# Fitting a nanobody to 3-ketoacyl-ACP reductase

How does a binder hold a surface that is both greasy and charged? This site on 3-ketoacyl-ACP reductase from Pseudomonadota mixes tryptophans, methionines and aliphatic residues with acidic ones. Covering the nonpolar groups can be rewarding, but burying a carboxylate without a partner is costly.

The target sequence: MTVIVTGAAGVLGGAVCKHLTTQKQQVIGVDLVAPGNDLKGLKSIIVGVDLTKTEAVEAAIARHISPDEEIDGLVNIAGGFVWIPTRDADTETWAKMHAMNFQTTLNMTRAVLPRLKPGRGSIVNIGAFAALRAGTGMGPYTASKAAVAKLTEALSEELKADRIRVNAILPSIIDTPANRKDMPDADFASWVRPQEIAEAIGFLLSPKASGVTGALLPVVGRV

The starting nanobody: QVQLVESGGGLVQAGGSLRLSCGASGTKARLVQMGWYRQASGKQRELVASISKDGFTIYADSVKGRFTISRDNAKNTVYLQMNSLKPEDTAVYYCKAVRPRLEDFDEYWGQGTQVTVSS

Predicted complex (target, then binder):
Amino acid sequence: MTVIVTGAAGVLGGAVCKHLTTQKQQVIGVDLVAPGNDLKGLKSIIVGVDLTKTEAVEAAIARHISPDEEIDGLVNIAGGFVWIPTRDADTETWAKMHAMNFQTTLNMTRAVLPRLKPGRGSIVNIGAFAALRAGTGMGPYTASKAAVAKLTEALSEELKADRIRVNAILPSIIDTPANRKDMPDADFASWVRPQEIAEAIGFLLSPKASGVTGALLPVVGRV
Amino acid sequence: QVQLVESGGGLVQAGGSLRLSCGASGTKARLVQMGWYRQASGKQRELVASISKDGFTIYADSVKGRFTISRDNAKNTVYLQMNSLKPEDTAVYYCKAVRPRLEDFDEYWGQGTQVTVSS
Repeated sequence: MTVIVTGAAGVLGGAVCKHLTTQKQQVIGVDLVAPGNDLKGLKSIIVGVDLTKTEAVEAAIARHISPDEEIDGLVNIAGGFVWIPTRDADTETWAKMHAMNFQTTLNMTRAVLPRLKPGRGSIVNIGAFAALRAGTGMGPYTASKAAVAKLTEALSEELKADRIRVNAILPSIIDTPANRKDMPDADFASWVRPQEIAEAIGFLLSPKASGVTGALLPVVGRV
Repeated sequence: QVQLVESGGGLVQAGGSLRLSCGASGTKARLVQMGWYRQASGKQRELVASISKDGFTIYADSVKGRFTISRDNAKNTVYLQMNSLKPEDTAVYYCKAVRPRLEDFDEYWGQGTQVTVSS
């Protein structure tokens, strides 16, 4: 299988790329920056792409992936976070979270969709478990992640005739070095590990998930 | 306990500049959001600028183009460079920091520093 993974330079994207290459799959990484040296065996790496810009994404895909090349999967991991109460957030803040979390997923999906293999194609998006019930300061972030969930559901229905599946993972707090710095006193063992998310993504991409489409799957560790 | 200490306030003539700084102590945690609020006499406290640990910035419309927020993550310190100051910028400026918890966030406030802009 050939799978495109966005956010490949990040902790979660890196774990997904590593998992898929360990499963002998061909992986095309996409990120603004180059991944670290610990990511080996990728088919290729597309760097310097601002996924919030529709034309940049279309140009990058056209330049690096032949129109005749069939892609088996797309994993949309790229995103961002801000905490800000609604009274403090300007319109640009809401637009920026929408761009980073939703527009990036939409742009990549639209650019890759013509290359997805009918009958085997699978898209996996990253939502957020917190978007099921937003808390204080979570408005812009969780609204954008809820939009990803709705795109997942809508597109899964639209693509049923093509036998292309569309699902999302809804993670809780992920055990990453950055998150540990944010919460050094937390019980890290309760957090979901990047590998656990990668294994769930691998399942959703695989033929073993042939009956699964339109799912919003919590992957939350013990949180 | 997380303690926020502001500095850099004072009296300045209109058109002048000031730089506020705010250091956080009492935690090893990296603060996911830090920012500046201000409260003029008789008014509600309002956001001036906010910055995430990843450098994402938010500015009030009234200060865009004149103020710049920045932070030093290693020191848990946030800065506000205030240029082209106007009398309406006169207020007590408060530092705010946000610390994540598993399902919620803790908000901390500094004691405030007075900024007075004379005409």

Every structure here, and every rise, fall or tie in affinity, is a computed estimate rather than a measurement. Numbering runs sequentially along each chain, without an antibody scheme.

Initially, the binder's Arg30 and Lys53 form salt bridges with target Asp182, while its Val98, Phe105 and Glu107 lie against target Trp83. Each candidate is made from, and compared with, the best design so far, called the parent.

## 1. Y59E/R101W/F105S

What happens with Y59E in CDR2 and R101W/F105S in CDR3? Predicted affinity is much lower, and no reliable binding pose emerges. In the parent, Tyr59 and Arg101 only graze the target, whereas Phe105 rests on target Phe81, Trp83 and Met138. Losing that ring is a plausible cause, though the three substitutions cannot be separated.

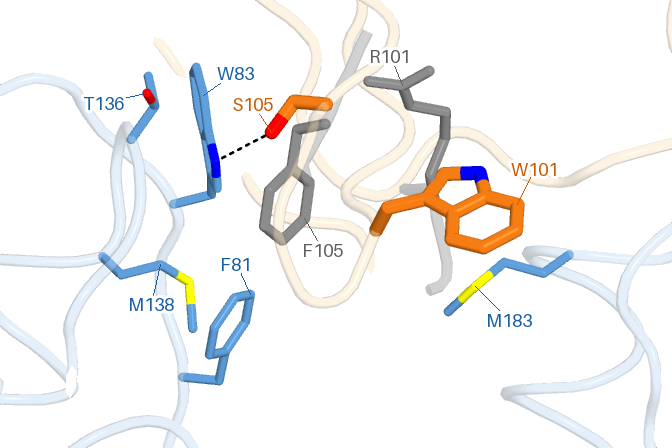
F105S and R101W near target Phe81, Trp83, Met138 and Met183, with old side chains gray, new ones orange and target residues blue. Dashes in these pictures mark polar contacts in a single prediction; some don't hold up in repeat predictions, and the text doesn't count them.

## 2. F56Y/P100Y/F105H

How does the binder take F56Y in CDR2 with P100Y/F105H in CDR3? Its predicted affinity is lower. The new Tyr100 reaches target Trp83 and Met138, but His105 trades target Phe81 and Met138 for Thr136, and Tyr56 lets go of target Val82 and Met97. Binder Lys64 also loses its salt bridges. These losses may outweigh the added packing.

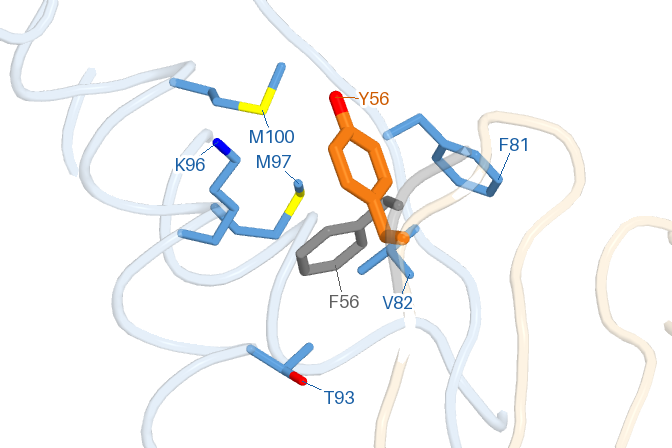
F56Y beside target Val82, Thr93, Lys96 and Met97.

## 3. Q33F

What does Q33F, an amide exchanged for a ring in CDR1, do alone? It gives higher predicted affinity and becomes the parent. Gln33 only brushed target Val82 and Trp83, while Phe33 settles against Trp83 and Ile84. Covering this nonpolar patch probably explains the gain, which comes even though binder Lys64 loses its salt bridges.

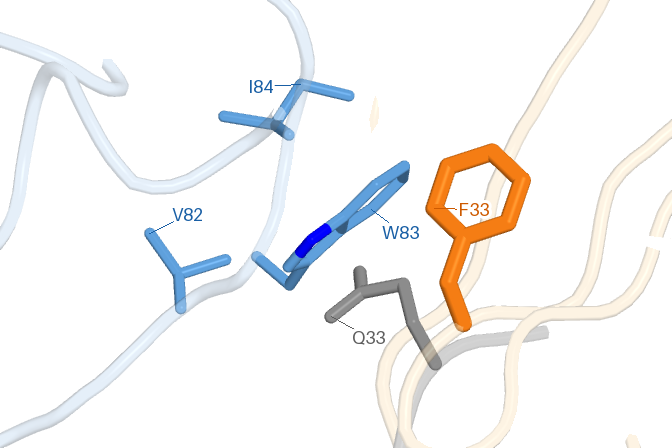
Q33F beside target Val82, Trp83 and Ile84.

## 4. R101E

Does reversing a CDR3 charge with R101E matter? Yes, predicted affinity is lower. Either side chain merely skims target Met183, so the contacts offer no explanation. One possibility is longer-range repulsion between glutamate and this acidic site.

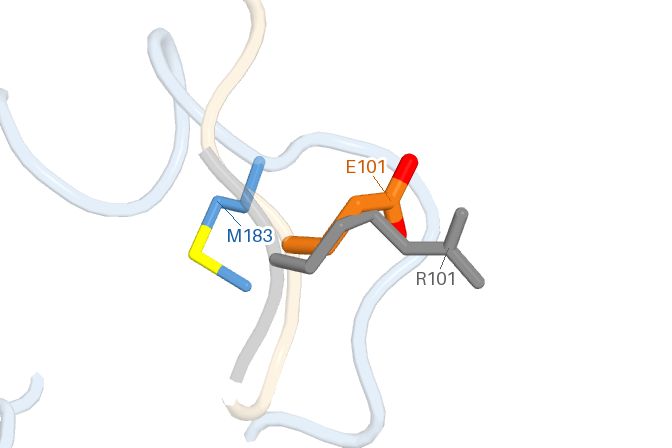
R101E near target Met183.

## 5. F33L/I58Q

What follows from pairing F33L in CDR1 with I58Q in CDR2? This candidate has much lower predicted affinity. Leu33 still meets target Trp83 and Ile84, and Gln58 adds hydrogen bonds to target Thr93 and the Asp90 backbone, but CDR3 loses contacts with target Val223 and Trp83. Leucine may cover less than the ring did, and new hydrogen bonds need not repay the cost of stripping water from an amide.

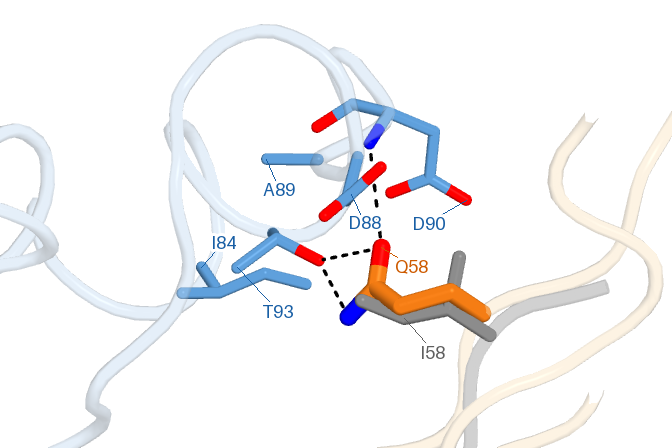
I58Q among target Ile84, Ala89, Asp90 and Thr93.

## 6. V98Y

What about enlarging a CDR3 valine through V98Y? Predicted affinity comes out far lower. Tyr98 keeps target Trp83 and adds Pro85, but the binder's framework residues Tyr37 and Leu47 stop packing against target Asp88, and its Arg30 loses a hydrogen bond to target Ala178. The extra bulk seems to shift the binder away from existing contacts.

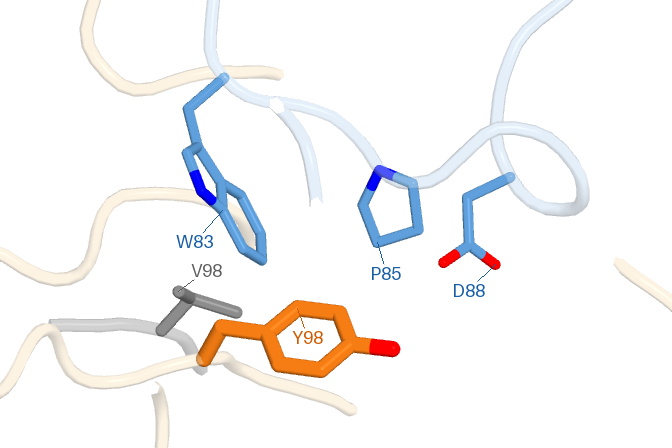
V98Y beside target Trp83, Pro85 and Asp88.

## 7. F33L/F56V/F105L

Suppose a phenylalanine in each CDR turns aliphatic, as in F33L/F56V/F105L: what then? Predicted affinity is far lower, and the complex cannot be modelled with confidence. The parent's Phe33 and Phe105 both touch target Trp83, and its Phe56 lies on target Thr93 and Lys96. Smaller side chains presumably cover these surfaces poorly, but no single substitution can be blamed.

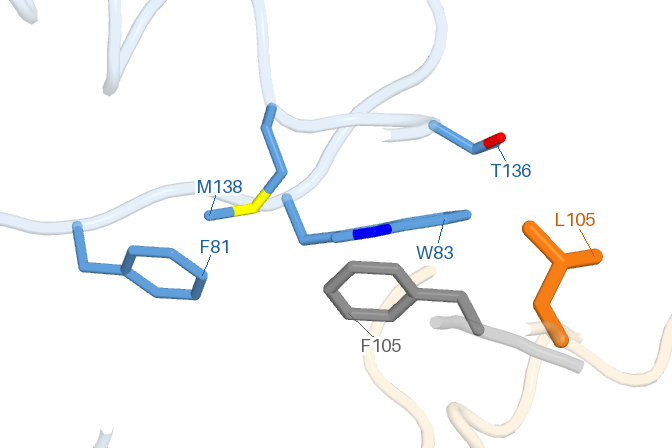
F105L near target Phe81, Trp83, Thr136 and Met138.

## 8. F56Y

How does F56Y in CDR2 fare by itself? Predicted affinity is essentially unchanged, and the parent keeps Phe56. Tyrosine preserves the packing against target Thr93 and Lys96 and adds a hydrogen bond to Thr93. That bond may simply replace one the hydroxyl would make with water.

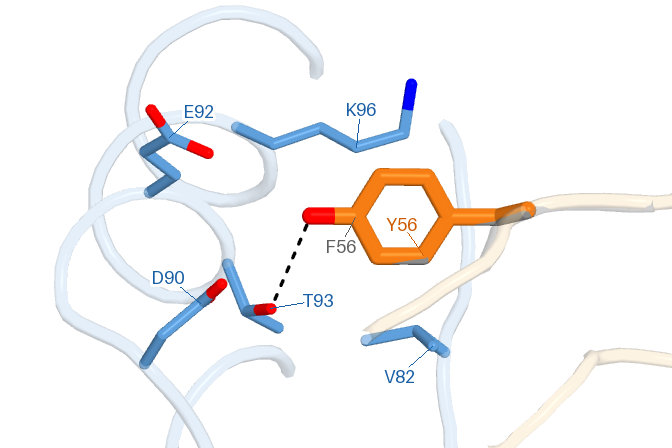
F56Y near target Val82, Thr93 and Lys96.

## 9. K53R/P100R/R101Y

Where does K53R in CDR2 lead alongside P100R/R101Y in CDR3? To higher predicted affinity, so all three pass into the parent. Arg53 retains the salt bridge to target Asp182 and adds a hydrogen bond to Asn179, as its broad guanidinium group allows. Arg100 keeps proline's contact with target Met183 but not Asp182, and Tyr101 finds target Ala186. Any of these substitutions could contribute.

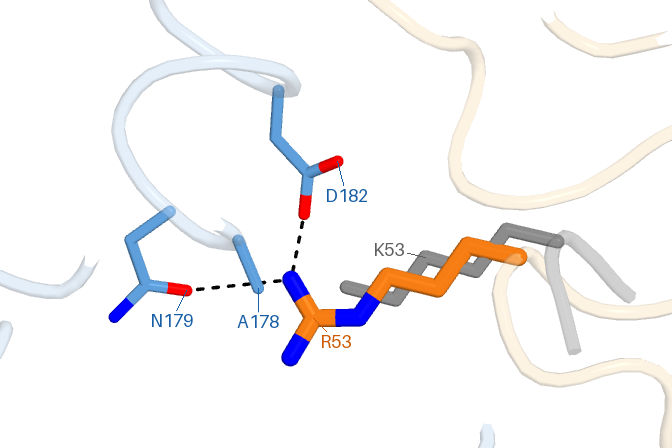
K53R beside target Ala178, Asn179 and Asp182.

## 10. S52N/L102Y

What is the effect of S52N in CDR2 with L102Y in CDR3? Predicted affinity is higher, and this candidate becomes the parent. Ser52 and Leu102 hardly reached the target. Now Asn52 touches target Val82 and hydrogen-bonds to the Trp83 backbone.

Tyr102 nestles among target Ile173, Ala186, Trp191 and Val223, with hydrogen bonds to Ser190, Trp191 and the Asp187 backbone. A ring with a polar tip appears well suited to this mixed pocket, although Asn52 may share the credit.

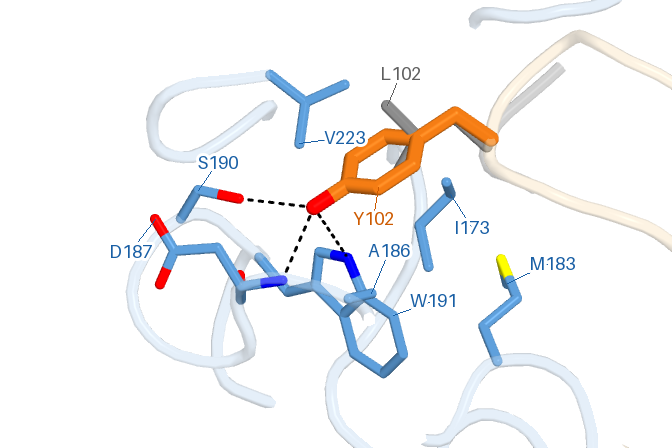
L102Y among target Ile173, Ala186, Asp187, Ser190, Trp191 and Val223.

## 11. A29T/Y101T

How do two threonines, A29T in CDR1 and Y101T in CDR3, compare with the parent? They leave predicted affinity much lower. Thr29 keeps target Pro184 and adds Asp182, while binder Arg30 loses its packing on that aspartate. Thr101 gives up target Ala186. Crowding or the missing ring could matter, but such modest contact changes hardly explain so large a drop.

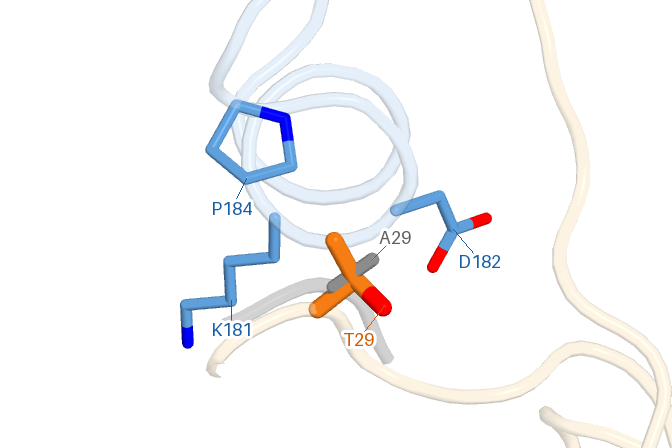
A29T beside target Lys181, Asp182 and Pro184.

## 12. N52I/R53N/Y102L

What results from N52I/R53N in CDR2 together with Y102L in CDR3? The answer is lower predicted affinity. Ile52 loses the hydrogen bond to target Trp83, Asn53 loses the links to target Asn179 and Asp182, and Leu102 retains only target Ile173. Each substitution removes polar interactions, and the remaining packing apparently cannot compensate.

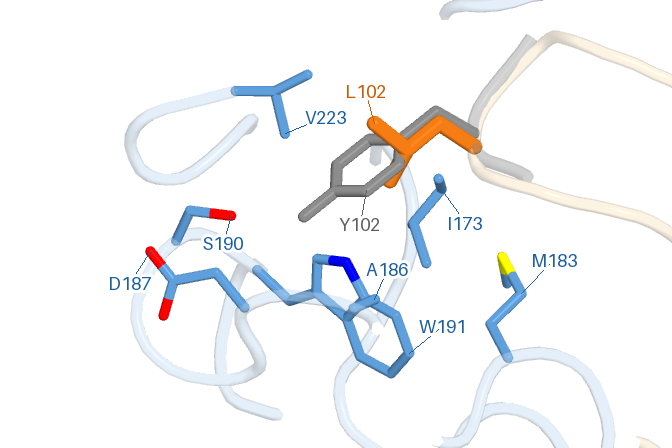
Y102L among target Ile173, Ser190, Trp191 and Val223.

## 13. R30W/V98L

Does added hydrophobicity, from R30W in CDR1 and V98L in CDR3, change things? It does: predicted affinity is lower. Trp30 stays on target Lys181 but forfeits the Asp182 salt bridge and the Ala178 hydrogen bond. Leu98 reaches target Pro85 while the binder's framework loses packing on target Asp88. The same happened with tyrosine, suggesting that room at binder position 98 is limited.

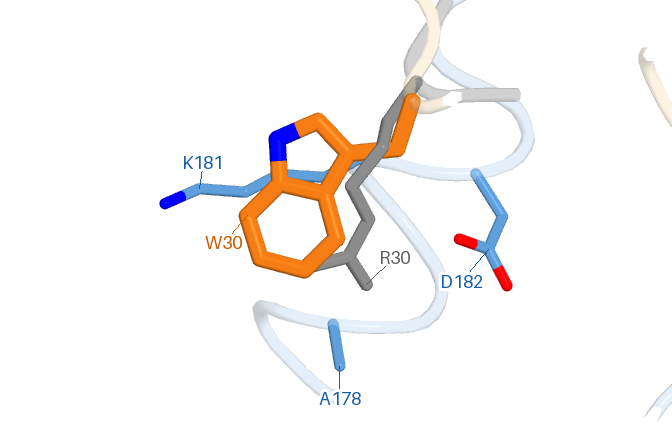
R30W beside target Ala178, Lys181 and Asp182.

## 14. K96F/Y101E/Y102S

What if the binder's CDR3 receives K96F/Y101E/Y102S? Predicted affinity ends up far lower. Phe96, like the lysine before it, scarcely meets the target. Glu101 loses target Ala186 and finds no stable partner, and Ser102 only brushes the pocket that tyrosine filled. A hydroxyl probably does little there without a ring to carry it inward.

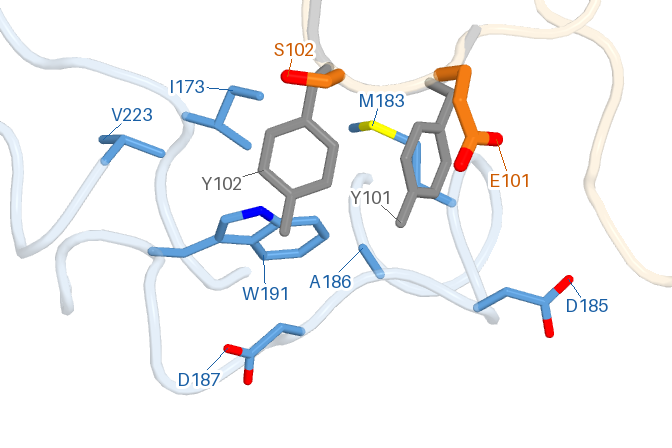
Y102S and Y101E near target Ile173, Met183, Ala186 and Trp191.

## 15. R30G/F33Q/Y102D

How does a candidate with R30G/F33Q in CDR1 and Y102D in CDR3 perform? Its predicted affinity is lower than the parent's. Gly30 keeps only the backbone hydrogen bond with target Lys181, and Gln33 exchanges packing on target Trp83 for a bond to its backbone. Asp102 touches target Ile173 and bonds to Trp191 but misses the rest of the pocket. The cost is plausibly shared.

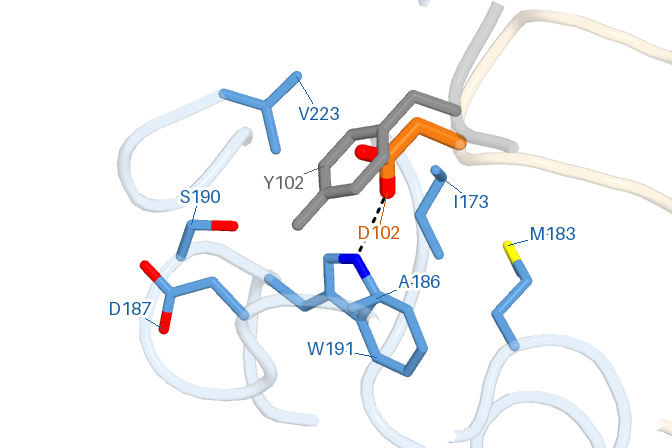
Y102D among target Ile173, Asp187, Ser190 and Trp191.

## 16. S50D/V98S/Y102R

What comes of S50D in CDR2 with V98S/Y102R in CDR3? Predicted affinity is much lower, with no trustworthy pose to inspect. Judging from the parent, Asp50 may put a charge beside target Ile84, Ser98 may cover target Trp83 poorly, and Arg102 may not fit where tyrosine did.

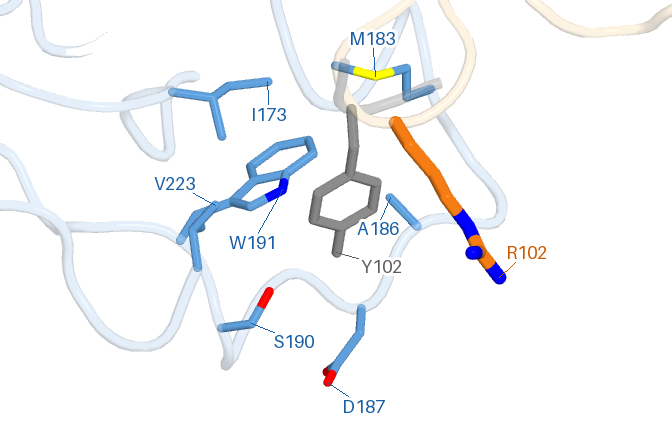
Y102R near target Ile173, Asp187, Trp191 and Val223.

## What this target wants

The best design is candidate 10, carrying Q33F/S52N/K53R/P100R/R101Y/L102Y. Its predicted affinity is much higher than the starting nanobody's, and its interface is modelled with confidence.

Its sequence: QVQLVESGGGLVQAGGSLRLSCGASGTKARLVFMGWYRQASGKQRELVASINRDGFTIYADSVKGRFTISRDNAKNTVYLQMNSLKPEDTAVYYCKAVRRYYEDFDEYWGQGTQVTVSS

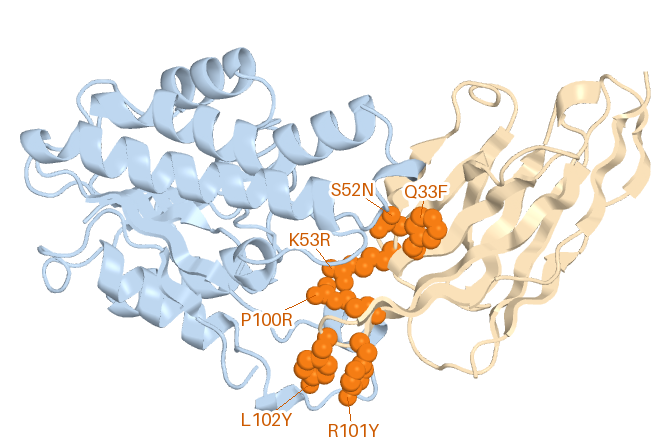
The final complex, with the target pale blue, the binder pale orange and side chains that differ from the start as orange spheres.

The predictions favor aromatic cover around target Trp83, supplied by binder Phe33 and Phe105, with a compact Val98 alongside. They also favor Tyr102, which both packs and hydrogen-bonds in the pocket by target Trp191, and Tyr101 against target Ala186. Binder position 56 accepts phenylalanine or tyrosine. Of the retained substitutions, only Q33F shows its benefit in isolation.

For the polar parts of the site, the favored design places Arg30 and Arg53 at target Asp182, Asn52 at the target's Trp83 backbone, and framework Tyr37 and Leu47 against target Asp88.

The predictions argue against glutamate at binder position 101, extra bulk at 98, and combinations that remove the rings at 33, 101, 102 or 105. An added contact is most promising when it suits the local chemistry and leaves the main anchors in place.